# A minibinder against a YceI-like protein

The target is a lipid/polyisoprenoid-binding YceI-like domain-containing protein from Actinomycetes.

Target sequence: MTNATVQPPAVGTYLIDPSTSTIRFTTRHMFGAQAVKGTFDLRSGEILVADPLTASQVAASASADSFATGNPKRDKHVKSADFLQAEAHPEISFRSSELIRDDASWRLRGTITARGNTAPIELTIIEATTDPTGLALRATGKVDRYAHGITKGKGMAARYLTLDISAHANRV

Starting binder: MTKEEIEEEIAVAKEAMEILRKYIFELYKDNPGGNFSPKDRKLLEQDEANLIFAEAYLEALEKQL

Predicted structure:
């Protein structure tokens, strides 16, 4: 019974459930000396599972003003015009362009738009569980904040953020 | 590190210190009279420790010039 229970997801539209899905990130602060963990809230997302699976598409939206690291002064500052400018750009969006099979893993290429700037990103899907009614994914990636014009605070926050995304989606 | 790289890193350290001083100022502003809530006291201690760290880092960079 090795791998006999792994099945491809059924073709169709799946809606990501924000209440059971998480966007976690890790970055480094204080000239790289401190790891900082935080979250964004997912607002919505959709997975169009296609045949072939490589033709599948993903779109998702997160709330910029949901940035949270447990430090209210830092969180307020990151949401300001110095960084996310969340009032003017309340949505951080992802749109996929390509789903690629690479050895034992799947890579999801696309773009993130944050602070009005669109830049490429590649997510690695590291876990996937599927049944006829649902899909659970875990993906990792790296965001370059400079590509979004977010270049202040270099000693306070690193250029790159490591994402760890857990998405649960229901077939509609 | 080259002299130019050290000078750039000095500027980065000074920016970090400015941000930390702003955070500390905001904590005092939110706690007039210096009566910090337990949560804000923890945040203040963290920011003060980070400022001390940044000052030491800046001092070490300046010694390389």
């Amino acid at each position: 019974m090795t791998n006999a229970t792994v099945q491809p997801p059924a073709v169709g539209t799946y809606l990501i459930d924000p209440s059971t899905s998480t966007i976690r990130f890790t970055t480094r602060h204080m000239f790289g000396a401190q790891a900082v963990k935080g979250t964004f809230d997912l607002r919505s997302g959709e997975i169009l599972v296609a045949d072939p699976l490589t033709a599948s598409q993903v779109a998702a939206s997160a709330s910029a003003d949901s940035f949270a690291t447990g430090n209210p002064k830092r969180d307020k500052h990151v949401k300001s015009a110095d960084f996310l400018q969340a009032e003017a750009h309340p949505e951080i969006s992802f749109r996929s362009s390509e789903l690629i099979r690479d050895d034992a893993s799947w890579r999801l290429r696309g773009t993130i738009t944050a602070r009005g700037n669109t830049a490429p990103i590649e997510l690695t899907i590291i876990e996937a569980t599927t049944d006829p009614t649902g899909l659970a994914l875990r993906a990792t990636g790296k965001v370059d904040r400079y590509a979004h014009g977010i270049t202040k605070g270099k000693g306070m926050a690193a250029r790159y953020l490591t994402l760890d995304i857990s998405a649960h989606a229901n077939r509609v | 590190m080259t002299k130019e790289e050290i000078e750039e890193e000095i500027a980065v350290a000074k920016e970090a210190m400015e941000i930390l001083r702003k955070y500390i100022f905001e904590l005092y502003k939110d706690n007039p009279g210096g009566n910090f809530s337990p949560k804000d006291r923890k945040l203040l201690e963290q920011d003060e420790a980070n400022l001390i760290f940044a000052e030491a880092y800046l001092e070490a960079l300046e010694k390389q010039l």

Every structure and outcome here is computed rather than measured, so the effects are plausible but unverified predictions.

## The binder's first helix

Following Y23->H, the binder is predicted to hold the target less tightly than the starting design. The tyrosine lies against target K73, R74 and H77 and hydrogen-bonds to H77, whereas the histidine variant cannot be placed reliably. The smaller ring probably cannot span that patch. The starting design remains the template, the best design so far, on which each step is made.

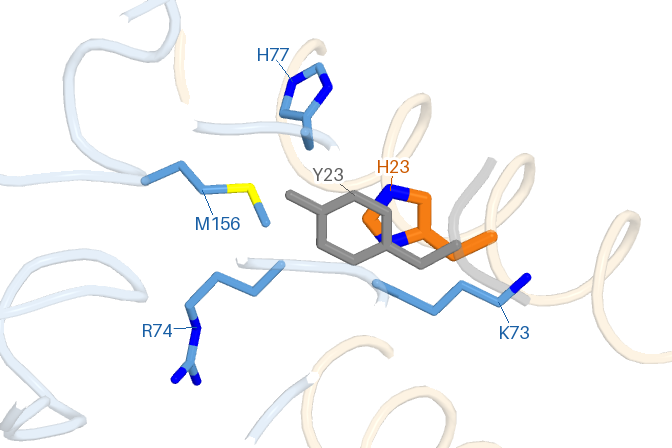
Y23->H beside target K73, R74, H77 and M156, with the old side chain gray, the new one orange and target residues blue. Only one of the repeated predictions is pictured each time, with dashes for its possible hydrogen bonds; some don't hold up in repeat predictions, and the text doesn't count them.

The binder with E15->Q is a weaker predicted hit than the template. The glutamate hydrogen-bonds to the backbone of target G153; with glutamine, the binding mode becomes uncertain. Since the two are nearly the same size, the charge may matter, plausibly because target K152 and K154 flank that glycine.

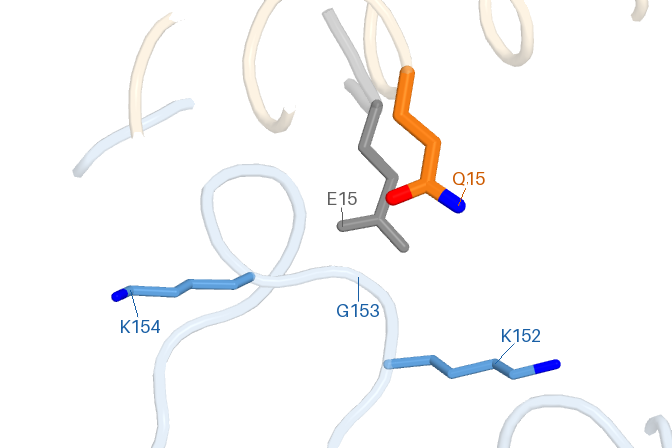
E15->Q beside target K152, G153 and K154.

Consider A16->V: predicted affinity stays about level with the template's. The alanine nestles among target F31, G155 and M156. Valine keeps these neighbors and reaches target M30, but binder E15 loses its hydrogen bond to target G153. Gain and loss may cancel, and alanine stays.

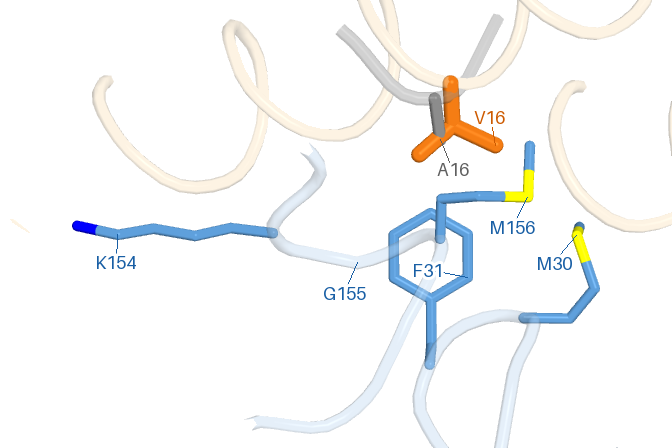
A16->V among target M30, F31, K154, G155 and M156.

## The second helix and target M30 and F31

Versus the template, A54->D is predicted to bind worse. The alanine rests on target F31, and the aspartate variant finds no dependable fit. Pressing a carboxylate against a phenyl ring likely strips away its water with nothing in return.

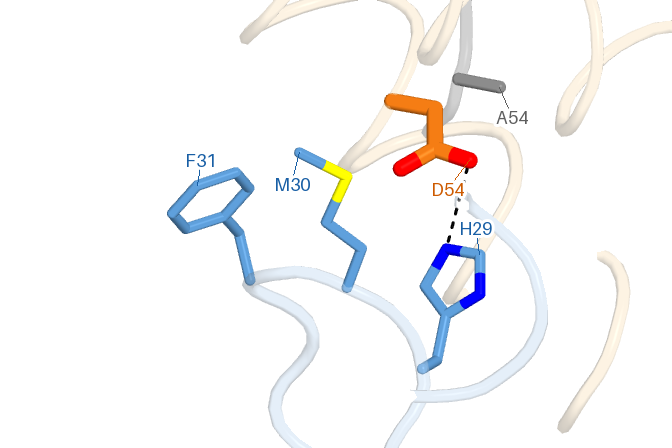
A54->D near target H29, M30 and F31.

Following Y57->R, the binder is expected to grip the target more tightly, and this design becomes the template. Both side chains lean on target F31, so the contacts alone do not explain the gain. A cation–π interaction between arginine and the ring is one possibility.

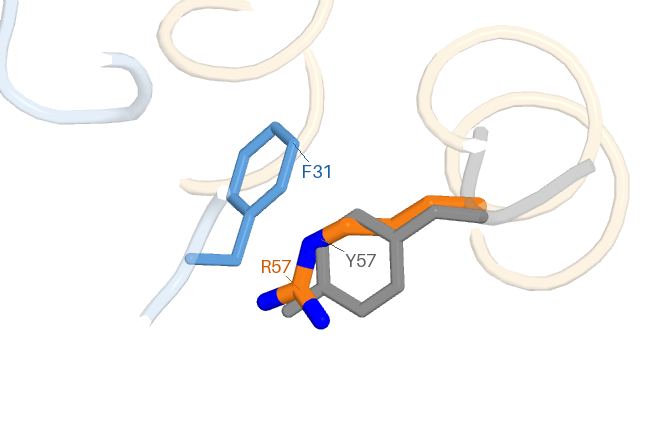
Y57->R next to target F31.

With N50->H, the binder is a weaker computed hit than the new template. Like asparagine, histidine touches target M30 and hydrogen-bonds to target Q34. The contacts offer no reason for the loss, though the bulkier ring may fit less comfortably.

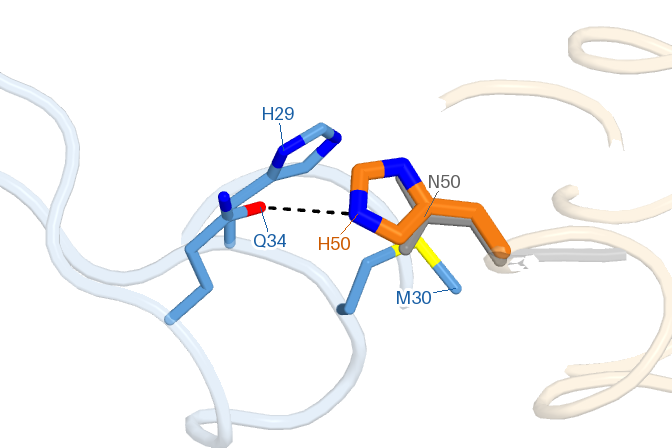
N50->H beside target H29, M30 and Q34.

## The target's helix and glycine-containing loop

Consider Y23->M: relative to the template, modelled affinity is lowered. Methionine still lies along target K73 and R74 but gives up both the packing and the hydrogen bond with target H77. A new salt bridge from binder E26 to target K76 does not make up the difference. Together with the histidine result, this suggests that the site suits tyrosine's combination of a ring and a far-reaching hydroxyl.

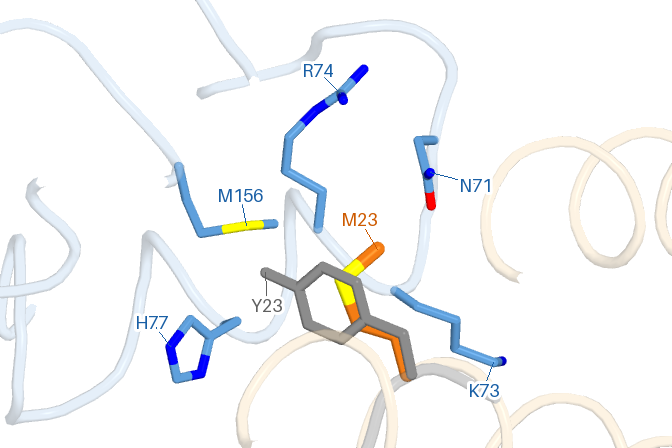
Y23->M with target N71, K73, R74, H77 and M156.

Against the template, V12->E is predicted to bind about equally well. Either residue sits against target K154. Elsewhere, binder E15 gains packing against target G153 and a hydrogen bond to the target K154 backbone, while binder F53 reaches target M30. These extra contacts bring no clear benefit, and valine is retained.

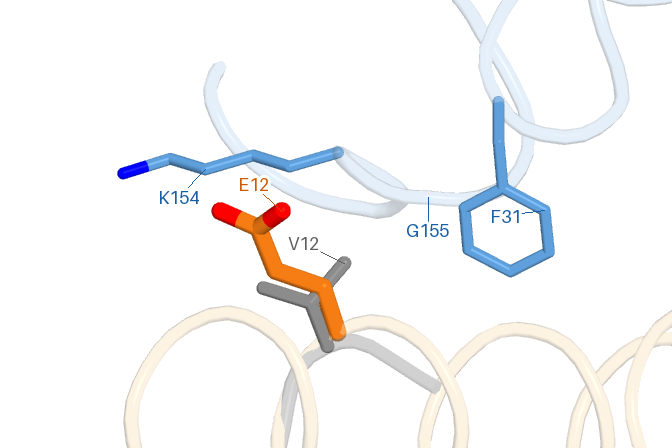
V12->E near target F31, K154 and G155.

Following E15->V, the binder is predicted to hold on far less tightly. Where glutamate bonded to the backbone of target G153, valine has no polar group to offer, and no trustworthy complex emerges. Losing both charge and hydrogen bonding may be why it fares worse than glutamine did.

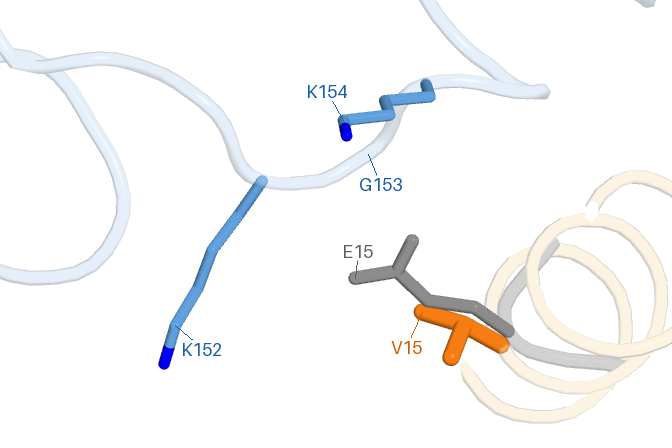
E15->V, laid onto the earlier design's pose, beside target K152, G153 and K154.

## Around target F31, G153 and M156

The binder carrying R57->W is a far weaker predicted hit than the template. Arginine lies against target F31, while the tryptophan variant has no well-defined docking. The broad, rigid indole may be hard to accommodate, and neither aromatic tried here matches arginine.

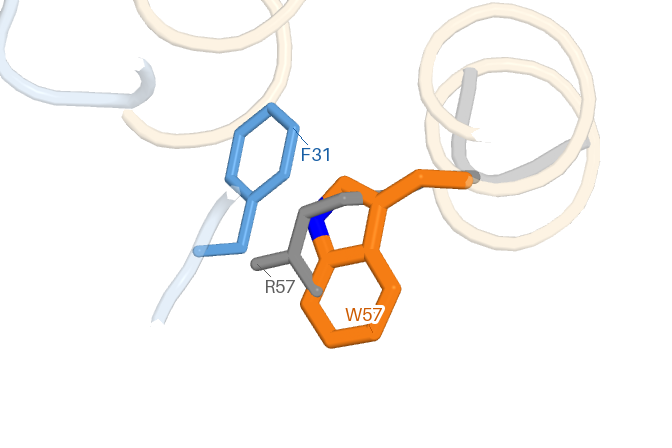
R57->W next to target F31.

Take R57->Q: computed affinity falls below the template's. Glutamine preserves the contact with target F31, so merely touching the ring is not enough. Tyrosine, tryptophan and glutamine all lack a positive charge, which fits a cation–π contribution from arginine without proving it.

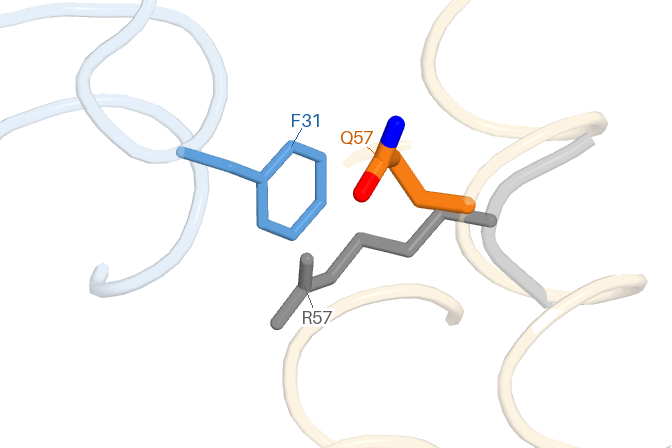
R57->Q next to target F31.

Versus the template, E15->L is expected to bind far worse. Leucine cannot make glutamate's hydrogen bond to the target G153 backbone, and the binder's placement becomes unreliable. It is longer than valine yet also fares badly, pointing to polarity and charge more than reach.

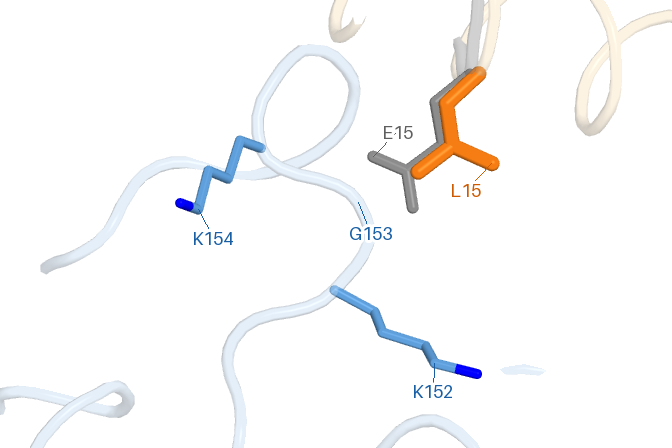
E15->L, laid onto the earlier design's pose, beside target K152, G153 and K154.

Following L20->F, predicted binding is far weaker. Leucine fits against target M30 and M156, but with phenylalanine no convincing arrangement appears. Both are hydrophobic, so shape is the likely problem: the ring may crowd the methionines.

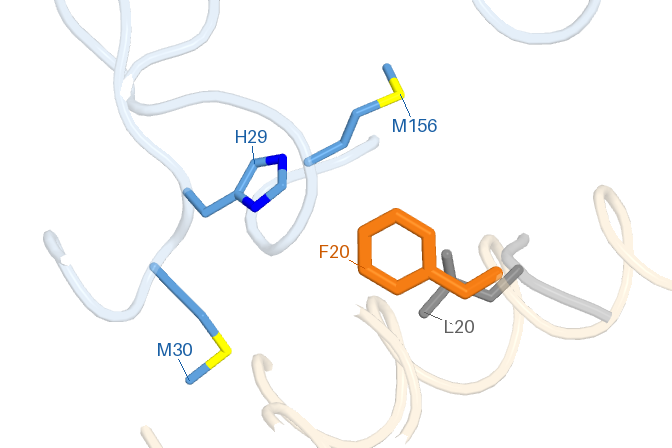
L20->F among target H29, M30 and M156.

The binder with A16->E is a much weaker modelled hit than the template. Alanine occupies a largely nonpolar niche by target F31, G155 and M156, and the glutamate variant cannot be positioned with confidence. Valine was tolerated here, so the cost probably comes from burying a charge, from the added length, or both.

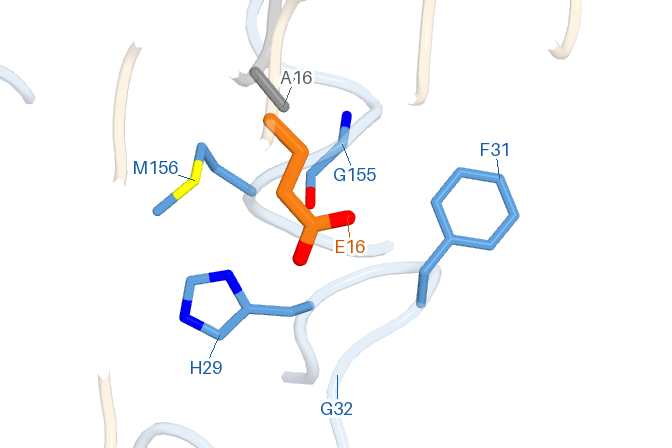
A16->E among target H29, F31, G32, G155 and M156.

## The rim at target K73

Consider L27->F: predicted affinity rises greatly, and this design becomes the template. Phenylalanine lies against target K73, as leucine did, and its flat face may suit the lysine better. Contacts also appear elsewhere: binder V12 meets target F31, binder K22 meets target H77, and binder D47 hydrogen-bonds to target N71. Part of the gain may therefore come from the whole binder settling differently.

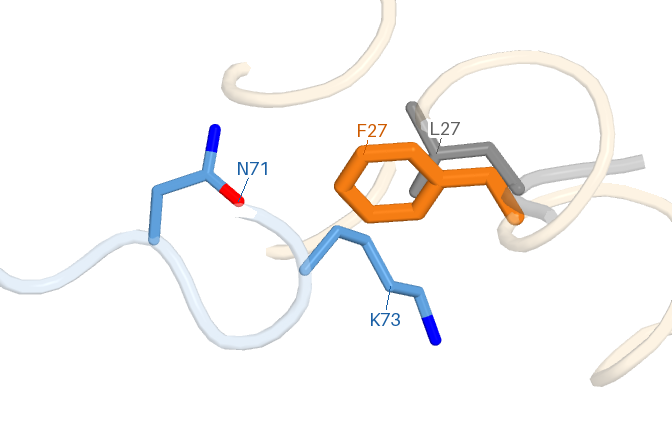
L27->F beside target N71 and K73.

Compared with this template, E26->G is predicted to bind about as well. Glutamate's packing against target K73 gives way to a hydrogen bond from the glycine backbone to that lysine, and binder K22 loses touch with target H77. The side chain seems dispensable, but removing it brings no advantage, so E26 stays.

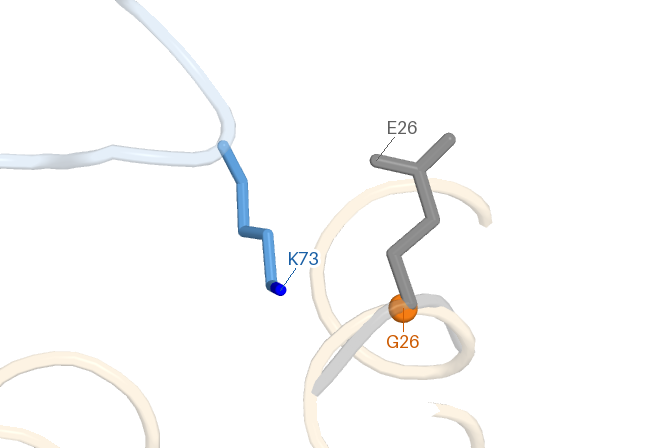
E26->G beside target K73.

## The whole interface

The best design carries L27->F + Y57->R. It is predicted to bind far better than the starting design, with a confidently modelled interface.

Final binder: MTKEEIEEEIAVAKEAMEILRKYIFEFYKDNPGGNFSPKDRKLLEQDEANLIFAEARLEALEKQL

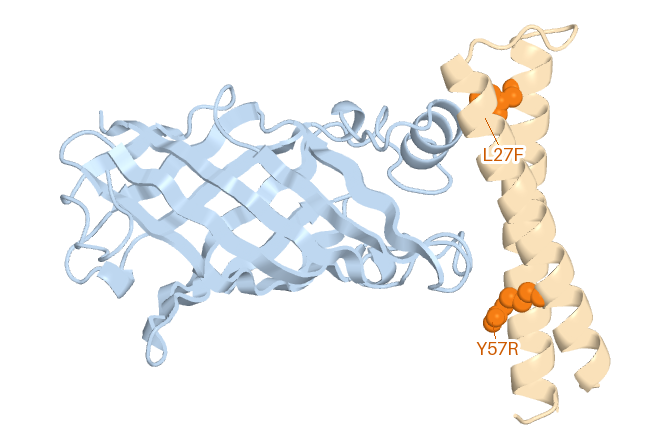
The final complex, with the target pale blue, the binder pale orange and the side chains from L27->F + Y57->R as orange spheres.

The predictions favor a binder that covers target M30, F31 and M156 with closely fitting nonpolar side chains: a small one at binder position 16, leucine at 20 and alanine at 54. Binder A13, I19 and F53 also line this patch, though they were never varied. At its edge, arginine is the preferred residue at binder position 57, against target F31, and asparagine is preferred to histidine at 50, facing target Q34.

On either side, the predictions favor specific partners for the target's basic surfaces. Binder E15 supplies a carboxylate to the backbone of target G153 and K154. Binder Y23 spans target K73, R74 and H77, hydrogen-bonding to the histidine, while binder F27 sets a ring against target K73, which also forms a salt bridge with binder D30. Binder positions 12 and 26 appear more forgiving.

The changes to avoid, by these predictions, are acids at binder positions 16 and 54, phenylalanine at 20, tryptophan or glutamine at 57, histidine or methionine at 23, and uncharged replacements for E15, above all hydrophobic ones.